The target was a VapC family toxin of a type II toxin-antitoxin system, from a Chloroflexota bacterium.

Target sequence: MTAYIDSSAILAIEFREDGYQGVLDRIGEHEDIVASNLVEAEIRAATAREQRTFNQPLHSNITWIYTNRPLTNEFDRVLRVGYLRGADLWHVAVALYASPDPSQISFITLDTRQRNVARELGFQT

Starting nanobody, numbered sequentially along the chain: QVQLQESGGGLVQPGGSLRLSCAASGSDFGEAILGWYRQPPGKQREWVATIDDDGRTGYADSVKGRFAISRDNAKNTVYLQMNDLKPEDTAVYYCNAFENWKFSWGQGTQVTVSS

Predicted starting complex, target first:
Amino acid sequence: MTAYIDSSAILAIEFREDGYQGVLDRIGEHEDIVASNLVEAEIRAATAREQRTFNQPLHSNITWIYTNRPLTNEFDRVLRVGYLRGADLWHVAVALYASPDPSQISFITLDTRQRNVARELGFQT
Amino acid sequence: QVQLQESGGGLVQPGGSLRLSCAASGSDFGEAILGWYRQPPGKQREWVATIDDDGRTGYADSVKGRFAISRDNAKNTVYLQMNDLKPEDTAVYYCNAFENWKFSWGQGTQVTVSS
């Protein structure tokens, strides 16, 4: 089973934020972890803003998704279900791009709105 | 890749205590987040306790106040001290380590609490 992880879940683990143990439990159920290449930018920006050092290699056991076309159709699918801000929209759209059958992918996030949209699209949440 | 082995399980009477150990080999724990999980008979695996590299701990509500997780990085070992044991604590107990976005799991140790 594959899990798509967004930045909120990664940051929770990296910063040991409240609830990170639940994210770890979800990750432990999956053989493969995938994320958008946008995640590195988001994590590095958050780490810099908080004036922290980022010591864990993000790429060692996470598979990065690089898109090779515009995601116009995926954005339309997501926005038909509900509104998401740009970066949150991007993550759900990339998860759709990575698996046309959402039932084969878990979408792991701490954002309730994003999780509800992913669930309605058919992702395991 | 770290290899984990639990020990210290066994049969204990209600109200008793038991200390589980989980030793690492192949590499040390380093900055890993360590955890204990359990699988009761006929039920899904459930989280018990977590300890991070700074020693911060978290516990499931069902064990809070009775169980204590600790780590000894010099011995490459994580512990679960279980006090005031109840029949509901009967399960196979697993340790794990999370580092570099990957889990390592032990094979499990049986804890049985019965009168």
């Amino acid at each position: 089973m594959t899990a798509y992880i967004d930045s909120s879940a990664i940051l929770a683990i990296e910063f040991r934020e409240d609830g990170y143990q639940g994210v770890l439990d979800r990750i432990g159920e999956h053989e493969d972890i995938v994320a958008s290449n946008l995640v590195e930018a988001e994590i590095r920006a958050a780490t810099a803003r908080e004036q922290r050092t980022f010591n864990q290699p993000l790429h060692s056991n996470i598979t990065w998704i690089y898109t090779n076309r515009p995601l116009t159709n995926e954005f339309d699918r997501v926005l038909r279900v509900g509104y998401l801000r740009g970066a949150d929209l991007w993550h759900v759209a990339v998860a759709l791009y990575a698996s046309p059958d959402p039932s084969q992918i878990s979408f792991i996030t701490l954002d309730t709105r994003q999780r509800n949209v992913a669930r309605e699209l058919g992702f395991q949440t | 890749q770290v290899q984990l082995q639990e020990s210290g399980g066994g049969l204990v009477q209600p109200g008793g205590s038991l200390r589980l150990s989980c030793a690492a080999s192949g590499s040390d724990f380093g900055e890993a987040i360590l955890g204990w999980y359990r699988q009761p008979p006929g039920k899904q695996r459930e989280w018990v306790a977590t300890i991070d590299d700074d020693g911060r701990t978290g516990y499931a509500d069902s064990v809070k106040g009775r169980f204590a997780i600790s780590r000894d990085n010099a011995k490459n070992t994580v512990y679960l001290q279980m006090n005031d044991l109840k029949p509901e604590d009967t399960a196979v107990y697993y340790c794990n380590a999370f580092e570099n976005w990957k889990f390592s799991w032990g094979q499990g140790t049986q804890v049985t609490v019965s009168s």

All structures and binding outcomes here were predicted by computation, and none was measured in an experiment.

## Step 1: D52N

In the binder's CDR2, Asp52 lay against target Arg16 and formed a salt bridge with it. D52N was predicted to leave binding about the same, so the starting design remained the baseline. Asn52 only grazed target Arg16 and Tyr20, but new hydrogen bonds from binder Tyr37, Thr50 and Arg56 may have offset the lost bridge.

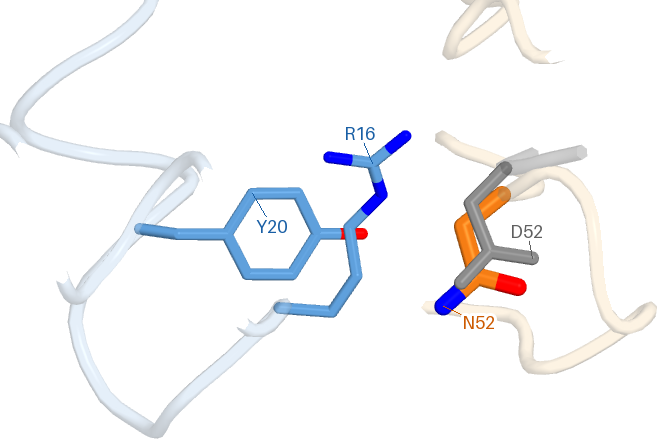
D52N beside target Arg16 and Tyr20, with the old side chain gray, the new one orange and target residues blue. Each close-up shows one of several predicted models, with close polar atoms joined by dashes; the text counts only contacts that most of the models share.

## Step 2: I33M/T50S/D52E

Binder Ile33 had touched target Arg16, Tyr20 and Leu24, while Thr50 met target Gln21 and Asp52 paired with Arg16. Predicted binding hardly moved, and the baseline stood. Met33 reached target Gln21 and Leu24, Ser50 hydrogen-bonded to Gln21 and Asp25, and Glu52 bonded to Tyr20. Losses elsewhere, some in CDR3, perhaps balanced these gains.

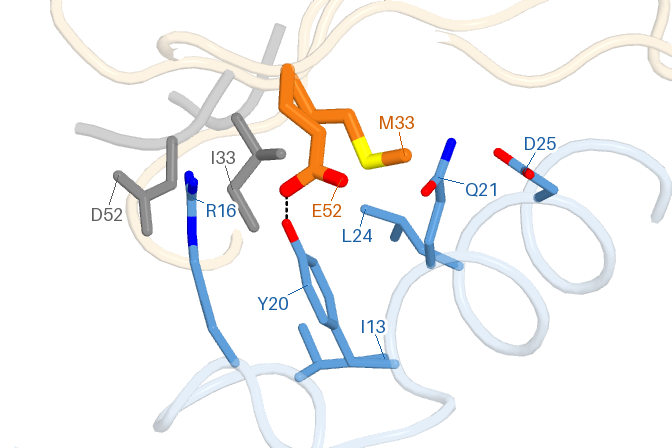
I33M and D52E near target Arg16, Tyr20, Gln21 and Leu24.

## Step 3: W101Y

Trp101 in CDR3 sat among target Ile10, Ile13, Ile27 and Ile62 and hydrogen-bonded to Glu14. W101Y was predicted to boost binding and entered the baseline. Tyrosine kept those contacts and also packed against Glu14, while binder Phe98 reached target Ile27. The smaller ring probably let the loop settle better into this hydrophobic patch.

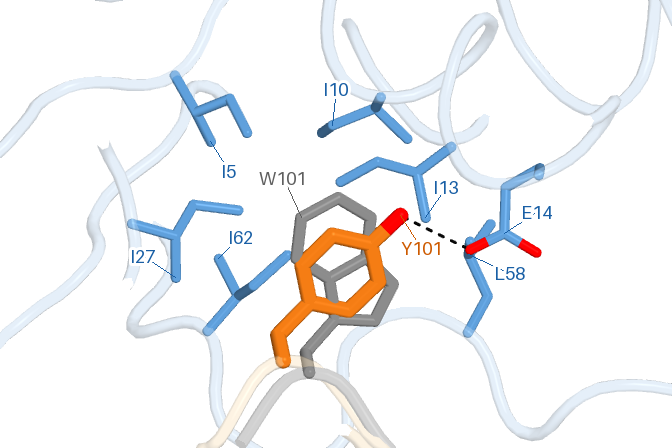
W101Y among target Ile10, Ile13, Glu14, Ile27 and Ile62.

## Step 4: G58L/E99Y/N100S

Binder Gly58 had no lasting contact, Glu99 brushed target Asn61, and Asn100 bonded through its backbone to target Ser60 and Asn61. Together the changes were predicted to boost binding, and all were carried forward.

Binder Leu58 now rested on target Tyr20, and Tyr99 on the target's own Leu58. Ser100 hydrogen-bonded to target Pro57, Ser60 and Asn61. Either nonpolar burial or the added bonds could have helped, but this step did not separate them.

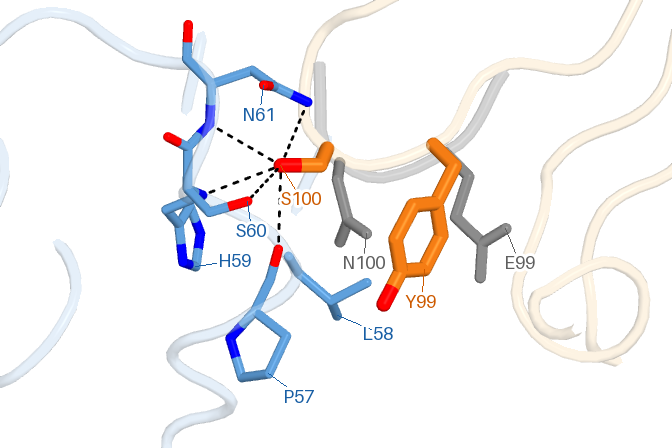
N100S and E99Y along target Pro57 to Asn61.

## Step 5: T50V/L58F/F98L

Binder Thr50 hydrogen-bonded to target Gln21, binder Leu58 met target Tyr20, and Phe98 covered target Ile13, Leu24 and Ile27. This set was predicted to diminish binding greatly and was dropped. No reliable pose emerged, so a lost hydroxyl bond or poorer hydrophobic fit remained only possible causes.

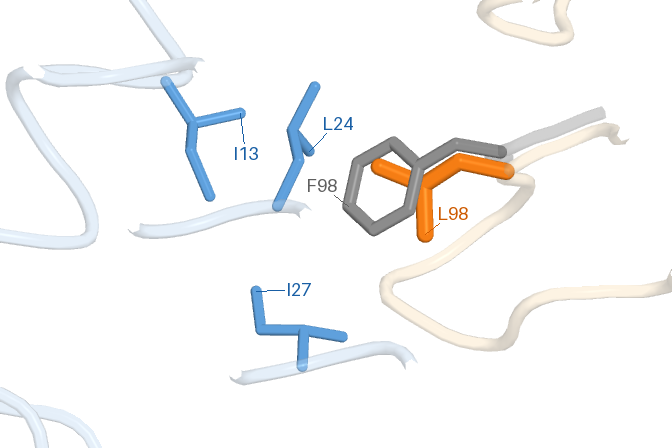
F98L with target Ile13, Leu24 and Ile27.

## Step 6: R56G

Arg56 in CDR2 only skimmed target Arg16. Removing its side chain made little difference to predicted binding, and the baseline was retained. Gly56 had no persistent contact, suggesting that this position contributed little here.

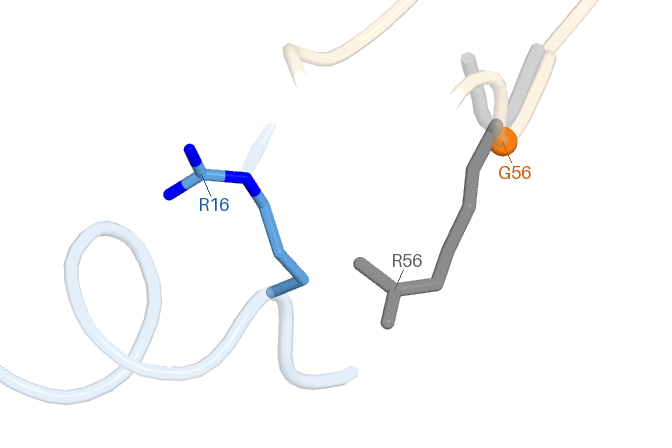
R56G near target Arg16.

## Step 7: R56K/L58I/S100N

Binder Arg56 grazed target Arg16, binder Leu58 lay on target Tyr20, and Ser100 bonded to target Pro57, Ser60 and Asn61. Binding was predicted to hold level, leaving the baseline in place. Lys56 made no steady contact, while Ile58 touched target Tyr20 and Gln21. Asn100 kept only part of the hydrogen-bond network and Tyr99 left target Leu58, so those lost contacts seemed dispensable.

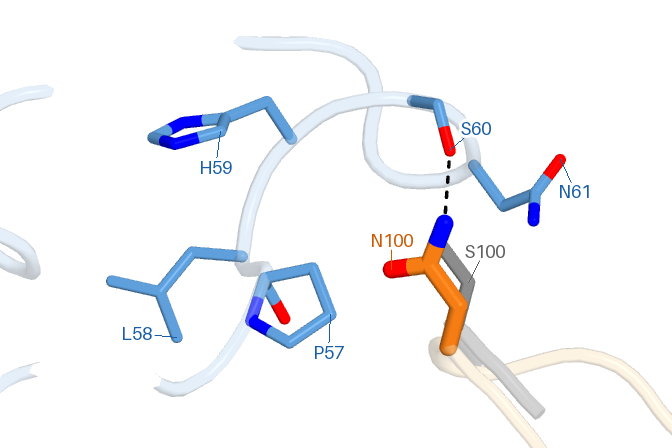
S100N beside target Pro57 to Asn61.

## Step 8: L58S

Binder Leu58 packed against target Tyr20. Serine in its place was predicted to diminish binding and was not kept. Ser58 merely brushed target Gln21, which suggested that nonpolar cover of the Tyr20 ring had been useful.

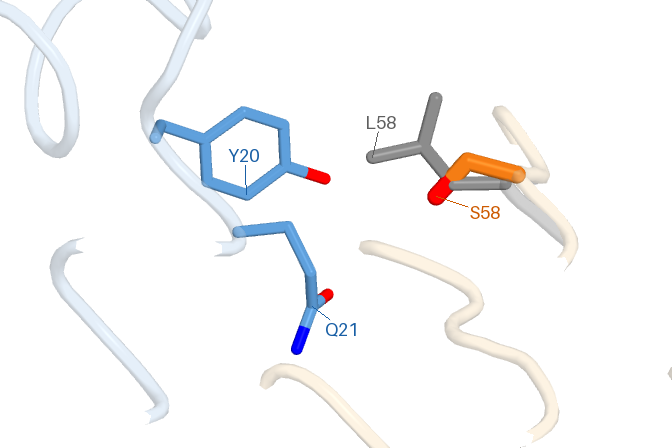
L58S with target Tyr20 and Gln21.

## Step 9: F98R/S100V/F103M

In CDR3, Phe98 and Phe103 together covered target Ile13, Leu24, Ile27 and Gly28, while Ser100 bonded around target Ser60. The combination was predicted to diminish binding sharply and was discarded. The binder could not be placed with confidence. A charge facing hydrophobic residues was a plausible cause, as was losing the rings or the serine hydroxyl.

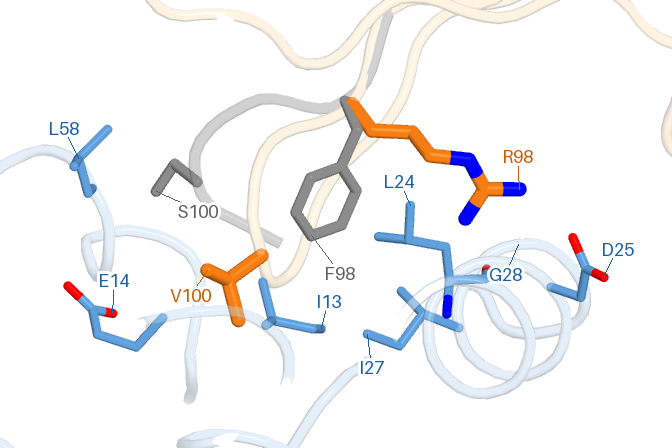
S100V and F98R overlaid on the baseline pose, near target Ile13, Leu24, Ile27 and Leu58.

## Step 10: A32F/S100N/K102R

Binder Ala32 had no regular partner, Ser100 held its hydrogen-bond network, and Lys102 touched target Asn61 and bonded to the backbone of target Glu31. Predicted binding was essentially unchanged, and the baseline stayed. Phe32 found no partner, and Asn100 and Arg102 contacted only Asn61. Again, a thinner polar network appeared tolerable.

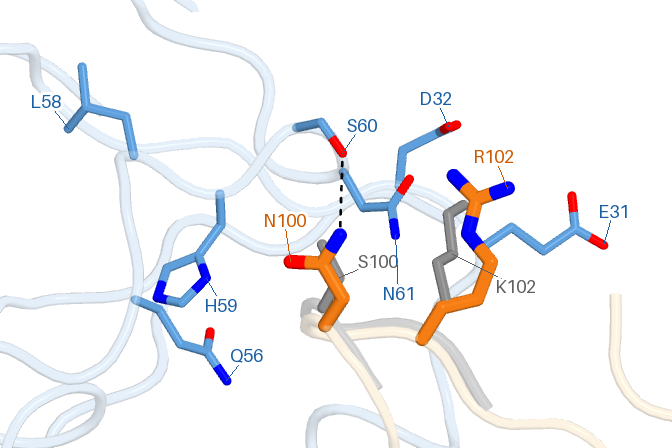
S100N and K102R near target Glu31, Ser60 and Asn61.

## Step 11: E31S/I33L/D53S

Binder Glu31 grazed target Leu58, while binder Ile33 packed against target Arg16 and Asp53 formed a salt bridge with it. These changes were predicted to diminish binding by a large margin and were set aside. Ser31 remained peripheral, Leu33 touched target Arg16, Tyr20 and Leu24, and Ser53 hydrogen-bonded to Arg16. Removing two negative charges may have mattered, but the contacts did not explain so large a loss.

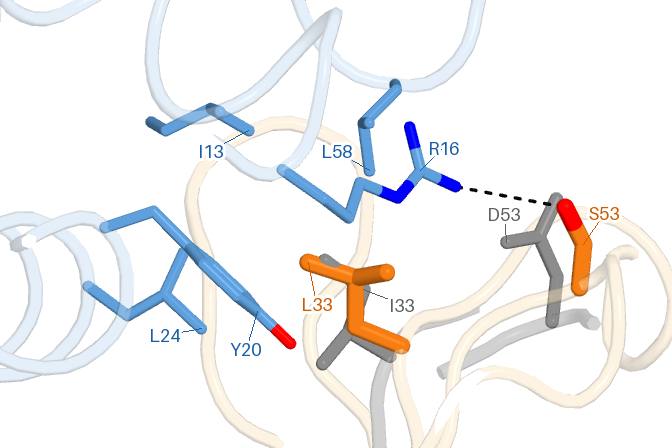
I33L and D53S around target Arg16, Tyr20 and Leu24.

## Step 12: G30K/A32D/D54E

Gly30 and Ala32 in CDR1 and Asp54 in CDR2 all lacked stable target contacts. Changing them was predicted to boost binding, and this design became the baseline. The new residues made no stable contacts either, although binder Arg56 now packed against target Arg16 and Ser100 against target Asn61. The effect was possibly indirect, through loop shape or charge.

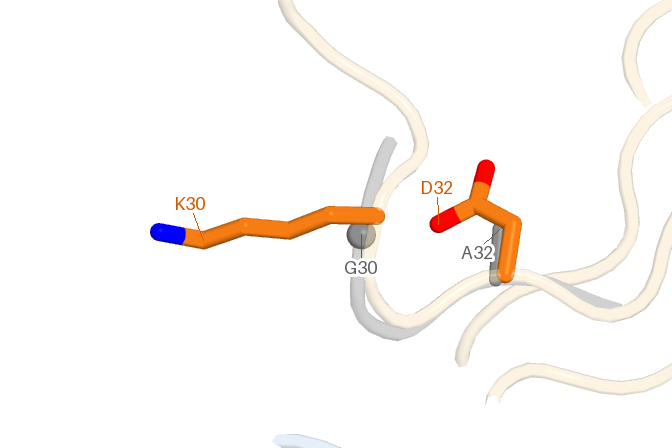
G30K and A32D, with no target residue close enough to draw.

## Step 13: L34I/D52T/D53N

Binder Leu34 had no lasting target contact, whereas Asp52 and Asp53 both formed salt bridges with target Arg16. The trio was predicted to diminish binding and was not adopted. Ile34 stayed uninvolved, Thr52 packed against Arg16 and Asn53 hydrogen-bonded to it. Binder Glu54 gained a bridge to Arg16, apparently without making up for the original pair.

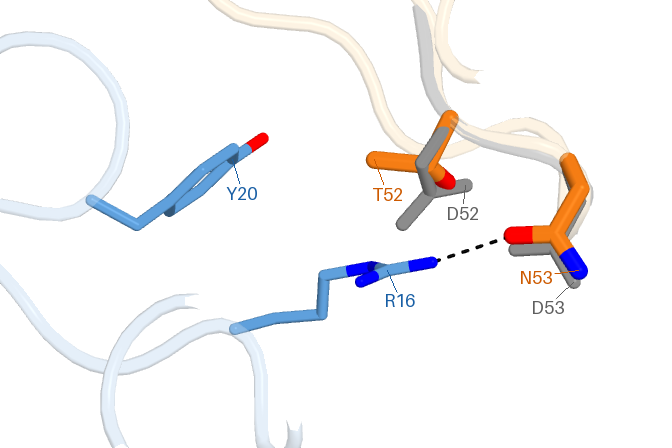
D52T and D53N beside target Arg16 and Tyr20.

## Step 14: D52T

Binder Asp52, packed and charge-paired with target Arg16, was changed alone. Threonine was predicted to diminish binding, so aspartate stayed. Thr52 made only glancing contact with target Arg16 and Tyr20. Since asparagine had been tolerated in step 1, threonine's branched shape or the altered baseline may have mattered alongside the lost charge.

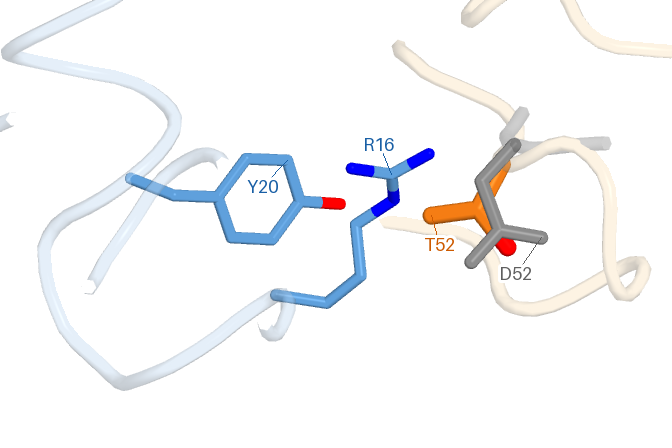
D52T with target Arg16 and Tyr20.

## Step 15: D53N

Binder Asp53 supplied the other salt bridge to target Arg16. With D53N, predicted binding remained comparable, and the baseline was kept. Asn53 hydrogen-bonded to Arg16, which seemed sufficient and pointed to D52T as the likelier liability in step 13.

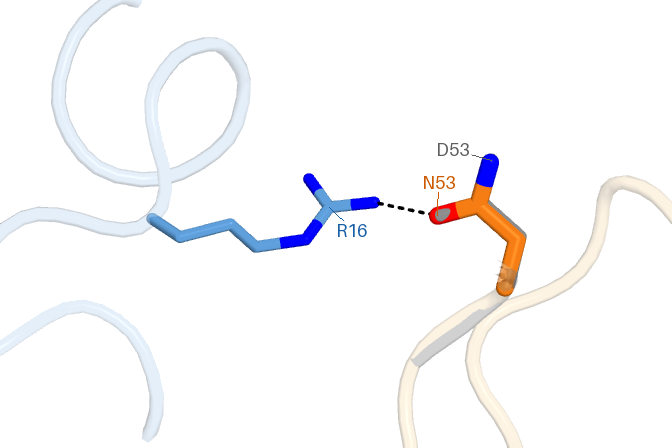
D53N beside target Arg16.

## Step 16: D52N/Y101F/F103A

Binder Asp52 paired with target Arg16, Tyr101 sat in the target's isoleucine cluster, and Phe103 covered target Leu24, Ile27 and Gly28. The changes were predicted to diminish binding and went no further. Phe101 stayed in the cluster, but Asn52 scarcely reached Arg16 and Ala103 only grazed Gly28. Losing the Phe103 ring was a plausible, though unisolated, cause, even with binder Trp105 now contacting Gly28.

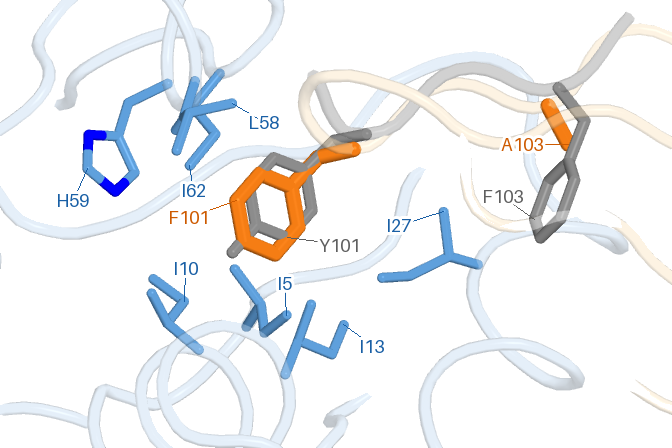
Y101F and F103A with target Ile5, Ile10, Ile13, Ile27 and Ile62.

## Step 17: I33L/L58F/S100H

Binder Ile33 and Leu58 rested on target Arg16 and Tyr20 respectively, and Ser100 bonded along the target's Pro57 to Asn61 stretch. This set was predicted to diminish binding severely and was rejected. Leu33 still met Arg16, and Phe58 touched Arg16 and Tyr20. His100 kept only a backbone bond to Asn61, and Tyr99 lost target Leu58. Histidine may have been too bulky, but both other changes had also appeared in earlier large losses.

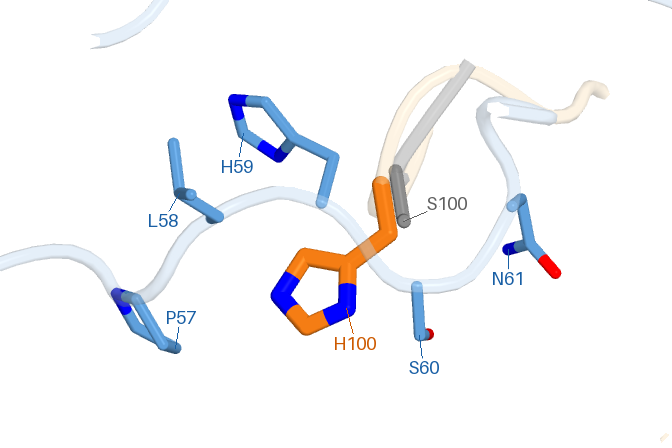
S100H along target Pro57 to Asn61.

## Step 18: L58D

Binder Leu58, the partner of target Tyr20, became aspartate. The change was predicted to diminish binding, and leucine was retained. Asp58 held no steady contact. As with serine, a short polar side chain seemed unable to cover the aromatic ring.

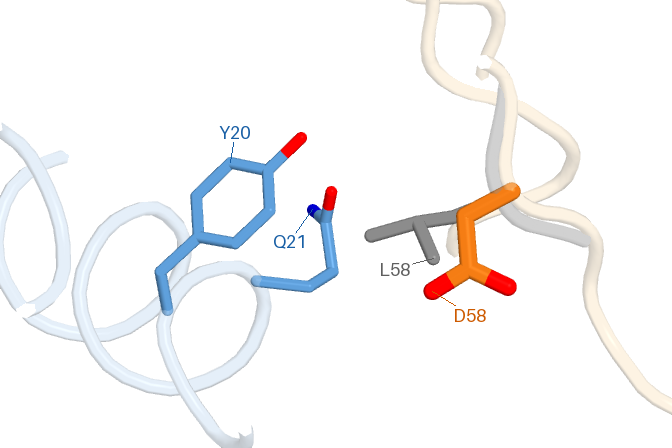
L58D near target Tyr20 and Gln21.

## Step 19: D52R/Y99K/S100T

Binder Asp52 bridged to target Arg16, Tyr99 lay on target Leu58, and Ser100 bonded to the surrounding stretch. Replacing them was predicted to diminish binding greatly, so the baseline held. The pose shifted, with Arg52 just brushing target Tyr20, Lys99 lacking a partner, and Thr100 contacting only target Pro57 and Asn61. Repulsion between Arg52 and target Arg16 may have contributed.

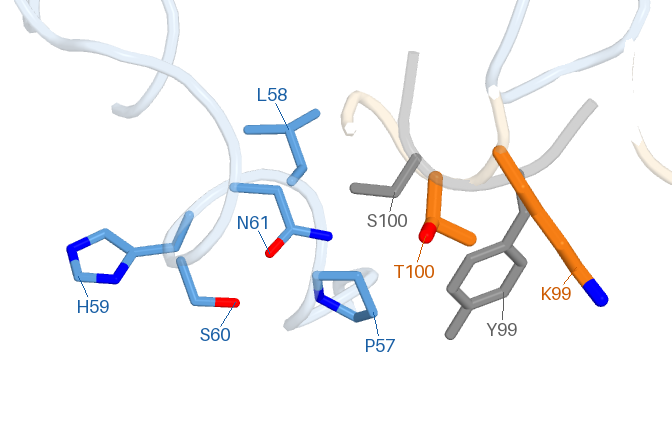
S100T and Y99K beside target Pro57 to Asn61.

## The final design and the target's preferences

The best design came from step 12. It carried G30K/A32D/D54E/G58L/E99Y/N100S/W101Y, which together were predicted to boost binding greatly over the start, with a confidently modelled interface.

Final sequence: QVQLQESGGGLVQPGGSLRLSCAASGSDFKEDILGWYRQPPGKQREWVATIDDEGRTLYADSVKGRFAISRDNAKNTVYLQMNDLKPEDTAVYYCNAFYSYKFSWGQGTQVTVSS

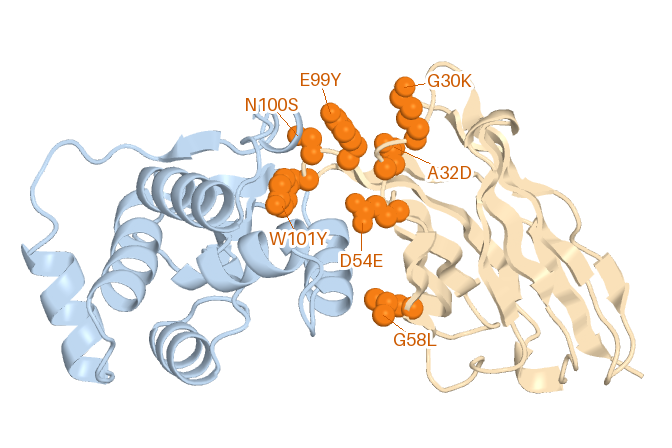
The final complex, with the target pale blue, the binder pale orange and side chains that differ from the start as orange spheres.

The predictions favored an aromatic CDR3, with Phe98 and Phe103 on the target helix bearing Leu24 and Ile27, and tyrosine rather than tryptophan at 101 in the isoleucine cluster. Small, polar Ser100 suited the target loop at Ser60 and Asn61, although asparagine was tolerated in combinations.

In CDR2, they favored Asp52 against target Arg16, aspartate or asparagine at 53, and an aliphatic residue at 58, leucine or perhaps isoleucine, on target Tyr20. Binder Tyr37, Trp47 and Thr50 supplied hydrogen bonds to target Gln21. G30K/A32D/D54E was supported only as a group.

The clearest things to avoid were threonine at binder position 52 and serine or aspartate at 58, each predicted to diminish binding alone. Replacing Phe98 or Phe103, or introducing Leu33, Arg52, Phe58, or valine, histidine or threonine at 100, was disfavored only in combinations, so the individual costs remained uncertain.